# Designing a minibinder for an archaeal Nmd3 N-terminal domain protein

The target is the Nmd3 N-terminal domain-containing protein of a Candidatus Woesearchaeota archaeon.

Target sequence: MKTNYKKLTFARPNYYQGVLQLRDINDEISSFVLNQIRKNGTVAITKTVKLANGVDLYLTSQKFIRTLGKKLKDSYGGGLKISSKLHTRKQGKDLYRINVLFRLPKYKKGDIVSVRGDKVKLTNVGNRIFGKNLKTGRKITIRSSDLNRD

Starting binder sequence: NSGLEFILQILFYALGFSEEELELAEELFNKIDSGDFREAYKIGRSLFSSKGKNYEVVIKGPNGEEFRFRFR

The predicted pose of the binder on its target:
Amino acid sequence: MKTNYKKLTFARPNYYQGVLQLRDINDEISSFVLNQIRKNGTVAITKTVKLANGVDLYLTSQKFIRTLGKKLKDSYGGGLKISSKLHTRKQGKDLYRINVLFRLPKYKKGDIVSVRGDKVKLTNVGNRIFGKNLKTGRKITIRSSDLNRD
Amino acid sequence: NSGLEFILQILFYALGFSEEELELAEELFNKIDSGDFREAYKIGRSLFSSKGKNYEVVIKGPNGEEFRFRFR
């Protein structure tokens, strides 16, 4: 998607209203996030922090960051954590900055996992997780705790 | 490295880095990761000078070191 990012808007590092923290992501998630910023058209990137296991994006819109975090969770599953921190007080009102952490799950649609001793092929990984028990052929709803066992 | 491809996509598609500049950026990241901070400084200074954006990239090393590059 070589030309999609040329319309990204940038702004000075101190003008951010929140941080989108992305962890354990891949190229697909990177493209998704950058395309969402481009499609919005008004949100700007003020700073990017590269870490070994992810990236922090400093963005100029709390609403955009919150909405994008929810879209990521809904589309790809995984972990989402939202918090806010007081930035400043102005004319008796508190102005907050938002922090949204998204972590990509280690599992995806098509993976075969063990659930209570049975092999299950994942058929949906998003807000809800479904799978097909390969022994019985039955569709089952899977809790995230079922997938985080050692 | 899950953050590497994200940064490279910004550098190439949004900021107009050439393929040669992207290779230097990857070398910079490798030098930071390996602790060769002297070479990292040399590459970063050469690579990020005179870009025309109000934007900051921070690259964190393995021990929490921070290398800041500001575009103008």

All structures and binding effects here are computed predictions, not measurements.

## The first helix and the entry to the binder's first strand

Would the Y55->M variant bind the target less well than the running best, here the starting design? Yes, it is predicted to bind less well. In a binder loop, Y55 lies against the target's F10 and strand residues I45 through T48, and hydrogen bonds to T48. Methionine keeps only F10, probably because it lacks the broad ring and hydroxyl that engage the strand.

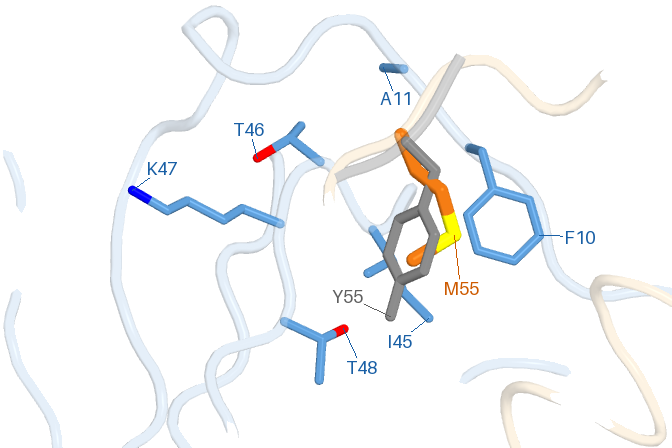
Y55->M near target F10, A11 and I45 through T48, with the old side chain gray, the new one orange and target residues blue. Throughout, dashed lines are the polar contacts of just the one model drawn; the discussion ignores those that don't recur across predictions.

Do Y13->M and E56->Q together make the binder–target association less stable? Yes, the modelled association becomes less stable. On the binder's first helix, M13 touches target Y5 just as tyrosine does. On its first strand, neutral Q56 keeps a backbone hydrogen bond to target T48 but gives up the salt bridge with K47 and the contact with P13. Those losses are a plausible cause, though the pairing leaves the blame uncertain.

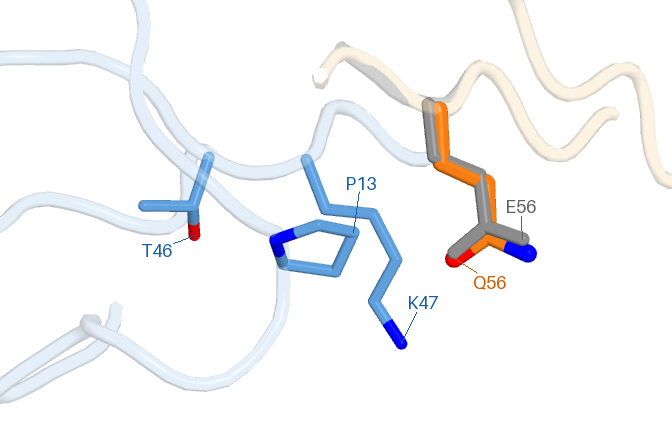
E56->Q beside target P13, T46 and K47.

Do I7->V and A14->G weaken the interaction between the binder and the target? No, the predicted interaction tightens, and this variant becomes the running best. Both changes shrink side chains on the first helix. V7 keeps target K50 but leaves T48, which binder I10 now reaches. A14 rests on target Y5, L8 and F10, whereas glycine only grazes the last two. The helix may settle better with less bulk, but neither change can be credited separately.

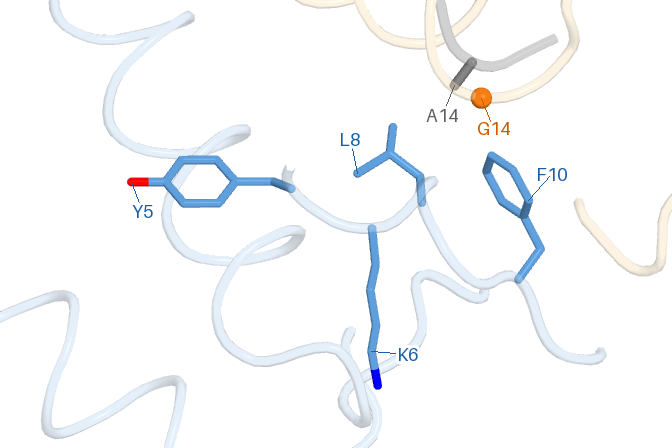
A14->G beside target Y5, K6, L8 and F10.

Assuming the Y55->V variant were built, would it beat the running best at binding the target? Probably not; it is predicted to fall short. Like methionine, valine holds on to target F10 but loses I45 through T48, including the hydrogen bond. Its binder neighbors N54 and E56 also lose backbone bonds to target A11 and T46, suggesting that tyrosine helps position this whole stretch.

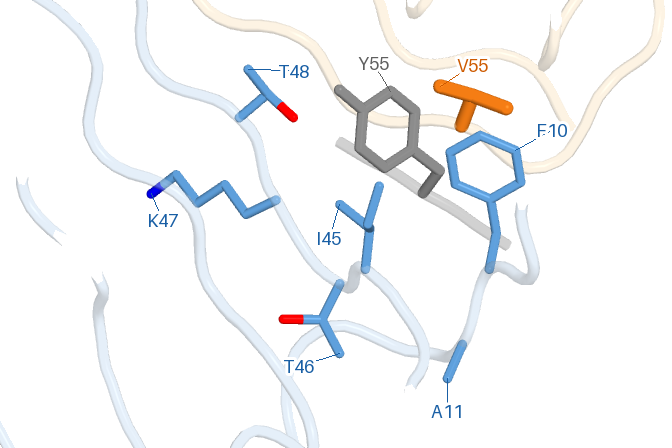
Y55->V with target F10, A11 and I45 through T48.

Would the G3->L variant bind the target less well than the running best? Yes, the prediction is weaker binding. G3, near the start of the first helix, only brushes target K50, L51, A52 and G54. Leucine packs against target I25, N53, G54 and V55, but binder N1 loses A52 and binder S2 loses D24 and I25. The extra bulk may displace the helix tip, costing more than it adds.

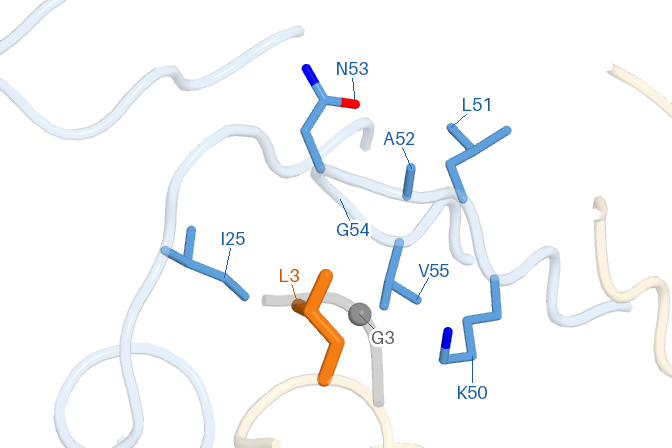
G3->L among target I25 and K50 through V55.

Does V7->D make the association less stable? Yes, it is computed to be far less stable, and no reliable bound arrangement emerges. Binder V7 lies against target K50, so an acid might seem a natural partner. But much of a lysine side chain is hydrocarbon, and the likely problem is burying a charge where valine or isoleucine offers a nonpolar surface.

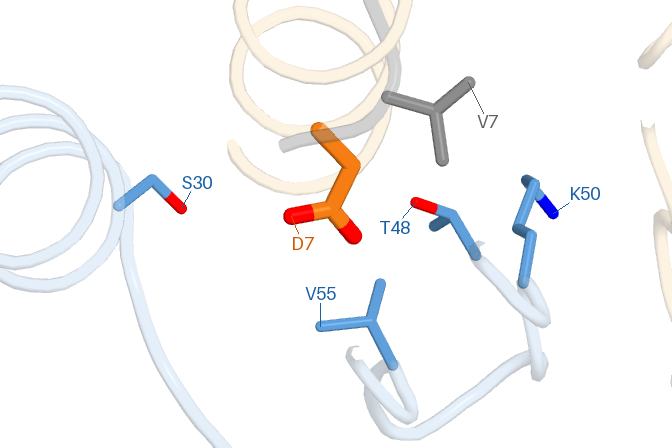
V7->D, laid onto the earlier design's pose, near target S30, T48, K50 and V55.

## The binder's strands

Does R70->Q weaken the interaction? Yes, it does in the prediction. In the running best, R70 reaches from the binder's second strand to target P13, while the shorter glutamine finds no lasting partner. Binder E56 also loses P13 and its backbone bond to target T46, so arginine may help hold the neighboring strand in place.

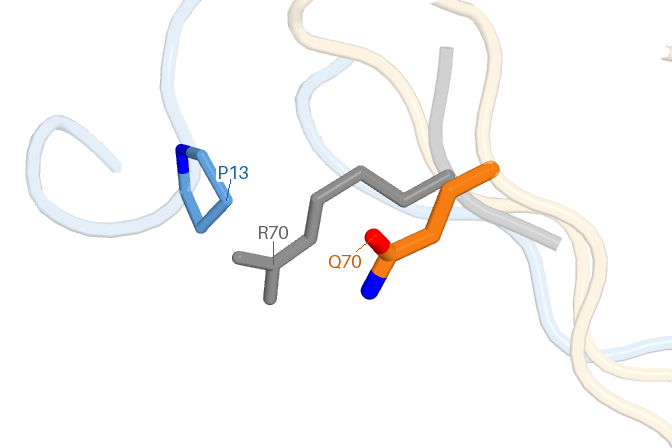
R70->Q beside target P13.

If the V58->I variant were built, would it beat the running best? Probably not; they are predicted to be about even, so V58 stays. Either residue on this binder strand packs against target V49 and makes backbone hydrogen bonds with T48 and K50. Both are branched side chains that suit a strand, and the extra carbon seems to add little.

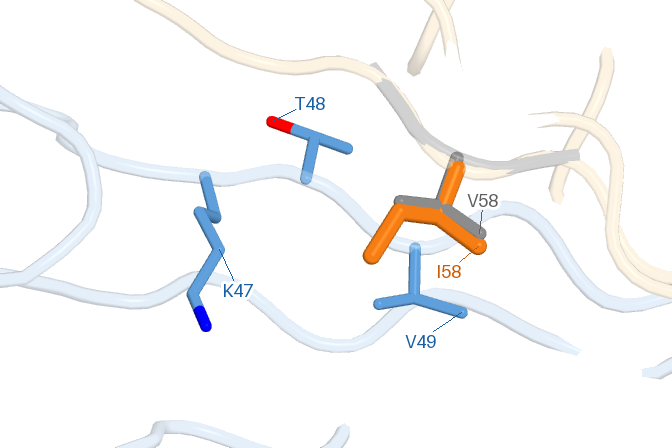
V58->I beside target K47, T48 and V49.

Would the E56->H variant bind less well than the running best? Yes, weaker binding is expected. Histidine keeps the binder strand's contact with target K47 and its backbone bond to T48. It loses the K47 salt bridge, the P13 contact and the backbone bond to T46. As with the earlier glutamine, a mostly uncharged side chain seems a poorer partner for this part of the target.

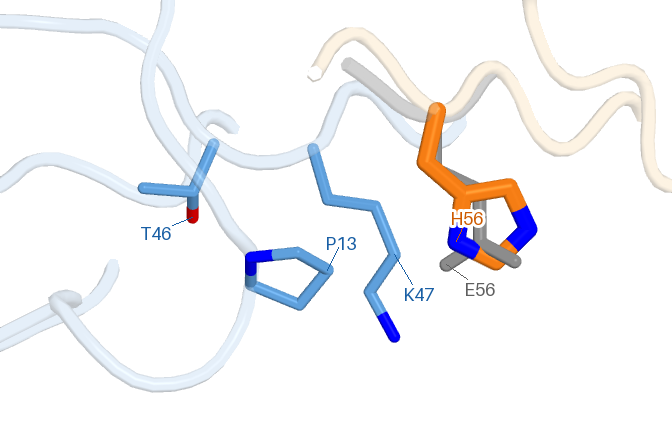
E56->H beside target P13, T46 and K47.

## The loop before the first strand, and the helices

Does K51->V make the association less stable? No, the modelled association becomes more stable, and the change is carried into the running best. Neither residue at this binder loop position contacts the target steadily, so the effect appears indirect. Binder D33 gains a salt bridge with target K50, N54 a hydrogen bond to the backbone of target R12, and Y55 a backbone bond with target A11. A few first-helix contacts fade. Valine may favor a loop shape that fits the target better.

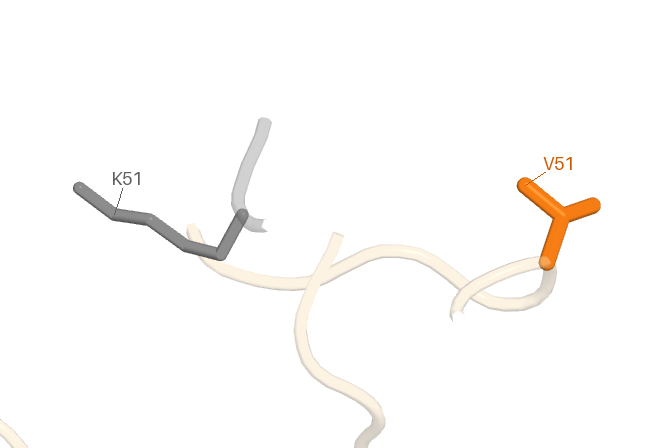
K51->V, with the old binder laid onto the new pose and no target residue close enough to draw.

Does N54->G weaken the interaction? Yes, the predicted interaction is much weaker. Binder N54 packs against target F10 and A11 and hydrogen bonds to the R12 backbone, whereas glycine merely skims A11 through P13. Binder Y55 loses its bond to A11, and E56 and R70 both leave target P13. Removing the side chain and adding flexibility probably loosens this end of the interface.

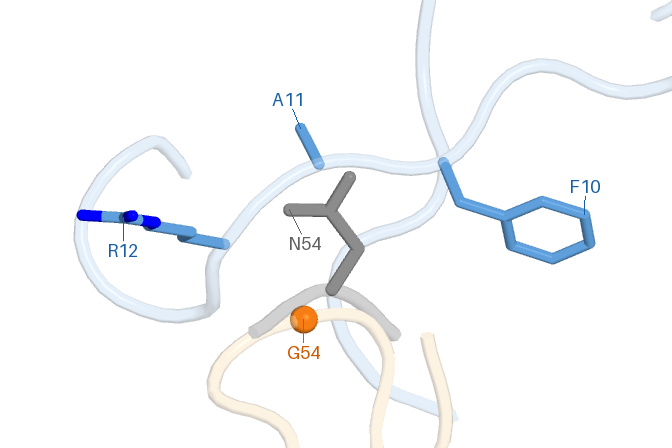
N54->G beside target F10, A11 and R12.

Assuming the K53->V variant were built, would it beat the running best? Probably not; it is predicted to fall far short. Binder K53 sits near the similarly charged target R12, and valine removes that pairing without making a steady contact of its own. Yet the bonds that binder D33, N54 and Y55 gained with K51->V all disappear. The direct contacts do not explain the drop; a branched residue here may distort the loop.

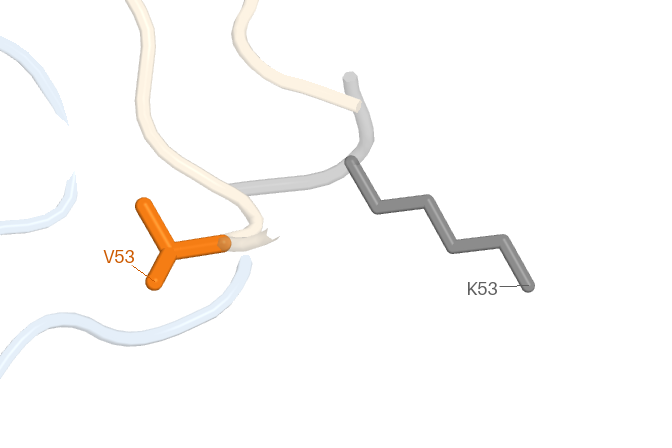
K53->V, with the old binder laid onto the new pose and no target residue near enough to show.

Would a variant with L15->S and N54->D bind less well than the running best? Yes, far less well by prediction, and it has no dependable docked structure. Binder L15, on the first helix, and N54 both rest on target F10. Serine removes nonpolar bulk, while aspartate adds a charge and cannot donate a hydrogen bond as asparagine's amide can. Either could be responsible.

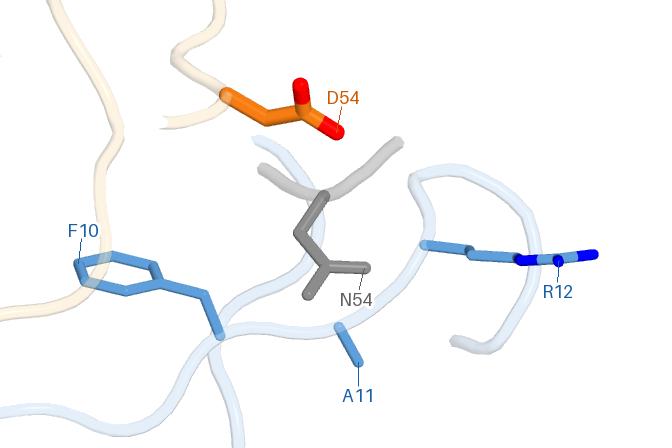
N54->D, laid onto the earlier design's pose, beside target F10, A11 and R12.

Does Y55->V make the association less stable now that the binder carries V51? Yes, the computed loss of stability is large. Valine again keeps only target F10, giving up I45, K47, T48 and now the backbone bond with A11. Binder N54 also loses its hold on target A11 and R12. The loop appears to depend on tyrosine spanning the target's loop and strand.

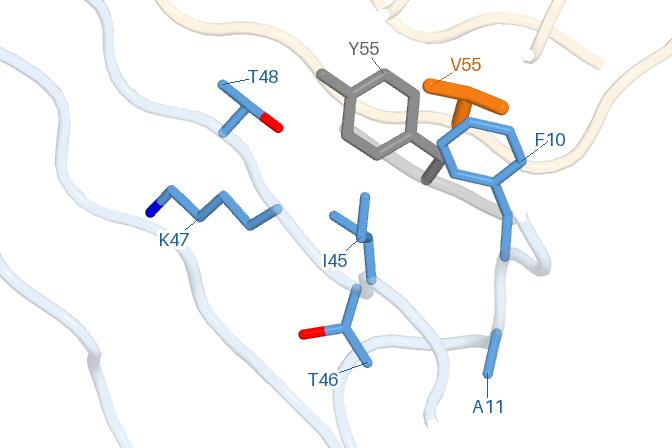
Y55->V in the V51 binder, with target F10, A11 and I45 through T48.

Do F17->L and K53->V together weaken the interaction? Yes, they are predicted to weaken it greatly. Binder loop position 17 has no steady target contact with either side chain. V53 again removes the positive charge near target R12, and binder F29 and D33 both lose target K50. Since K53->V alone gives a large drop, this variant says little about F17->L.

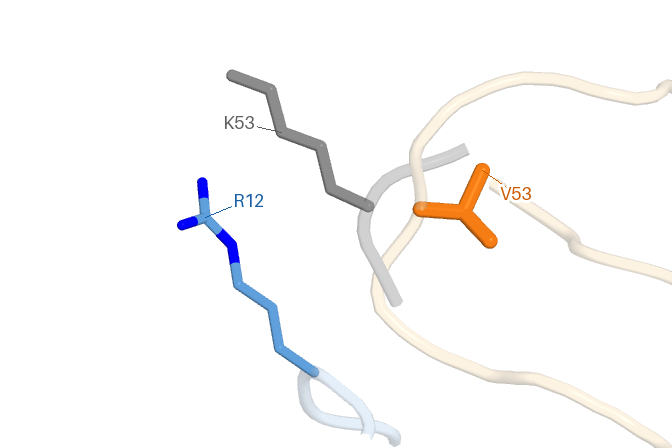
K53->V near target R12.

Would a variant carrying F37->Y and Y55->V beat the running best? Probably not; it is expected to fall well short. Position 37, on the binder's third helix, makes no lasting target contact before or after. V55 once more retains only target F10, while binder L15 loses F10 and N54 loses its bond to target R12. Y55->V alone could account for the result, and F37->Y does not rescue it.

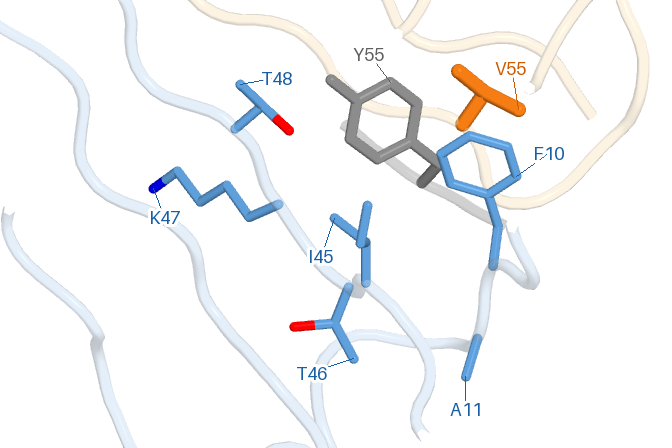
Y55->V in the variant with F37->Y, beside target F10, A11 and I45 through T48.

Would the N54->P variant bind less well than the running best? Yes, it is predicted to bind less well, though the drop is smaller than with glycine. Proline packs against target F10, A11 and R12 and makes a backbone bond with A11. However, asparagine's bond to R12 is gone, as are binder Y55's bond to A11 and D33's salt bridge with target K50. Proline may preserve some packing and loop order without replacing the amide.

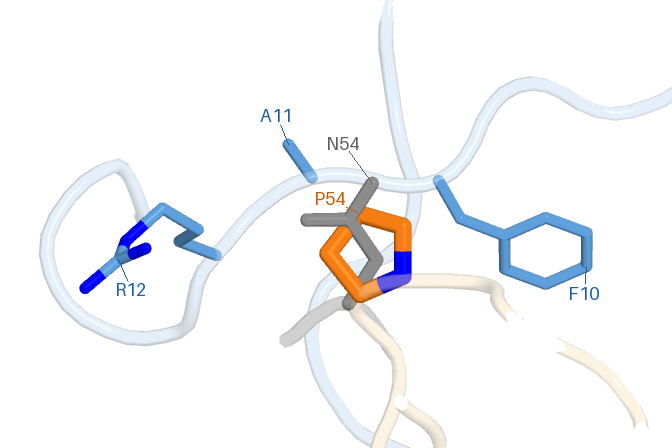
N54->P beside target F10, A11 and R12.

## What this target wants from a binder

The best design overall carries I7->V, A14->G and K51->V. It is predicted to bind far better than the starting design, with a confidently modelled interface.

Final binder sequence: NSGLEFVLQILFYGLGFSEEELELAEELFNKIDSGDFREAYKIGRSLFSSVGKNYEVVIKGPNGEEFRFRFR

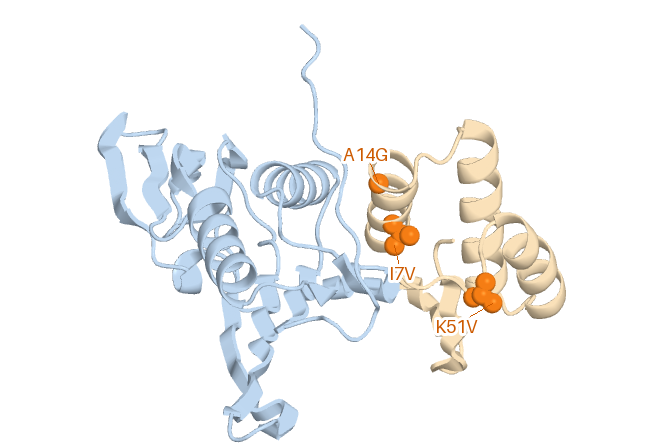
The final complex, with the target pale blue, the binder pale orange and side chains that differ from the start as orange spheres.

The predictions favor a nonpolar face on the binder's first helix. F6, never varied, sits among target L22, I25, V33, L34, V55 and L57, while binder I10 and L15 cover target F10. Small residues are favored at binder positions 3, 7 and 14, although the last two were shrunk only as a pair.

Alongside that helix, the models favor a binder strand pairing with the target's backbone around T46 through K50. Valine or isoleucine serves at position 58. Glutamate is preferred at 56, beside target K47, even though their salt bridge is absent from the final model, and arginine at 70 reaches target P13.

In the preceding binder loop, the predictions favor tyrosine at 55 to span target F10 and T48, asparagine at 54 to bond with the R12 backbone, lysine at 53 and valine at 51. They argue against smaller nonpolar residues at 55, glycine or proline at 54, an acid at 7, leucine at 3 and valine at 53. Neither adding contacts nor removing a like charge is enough to ensure better predicted binding.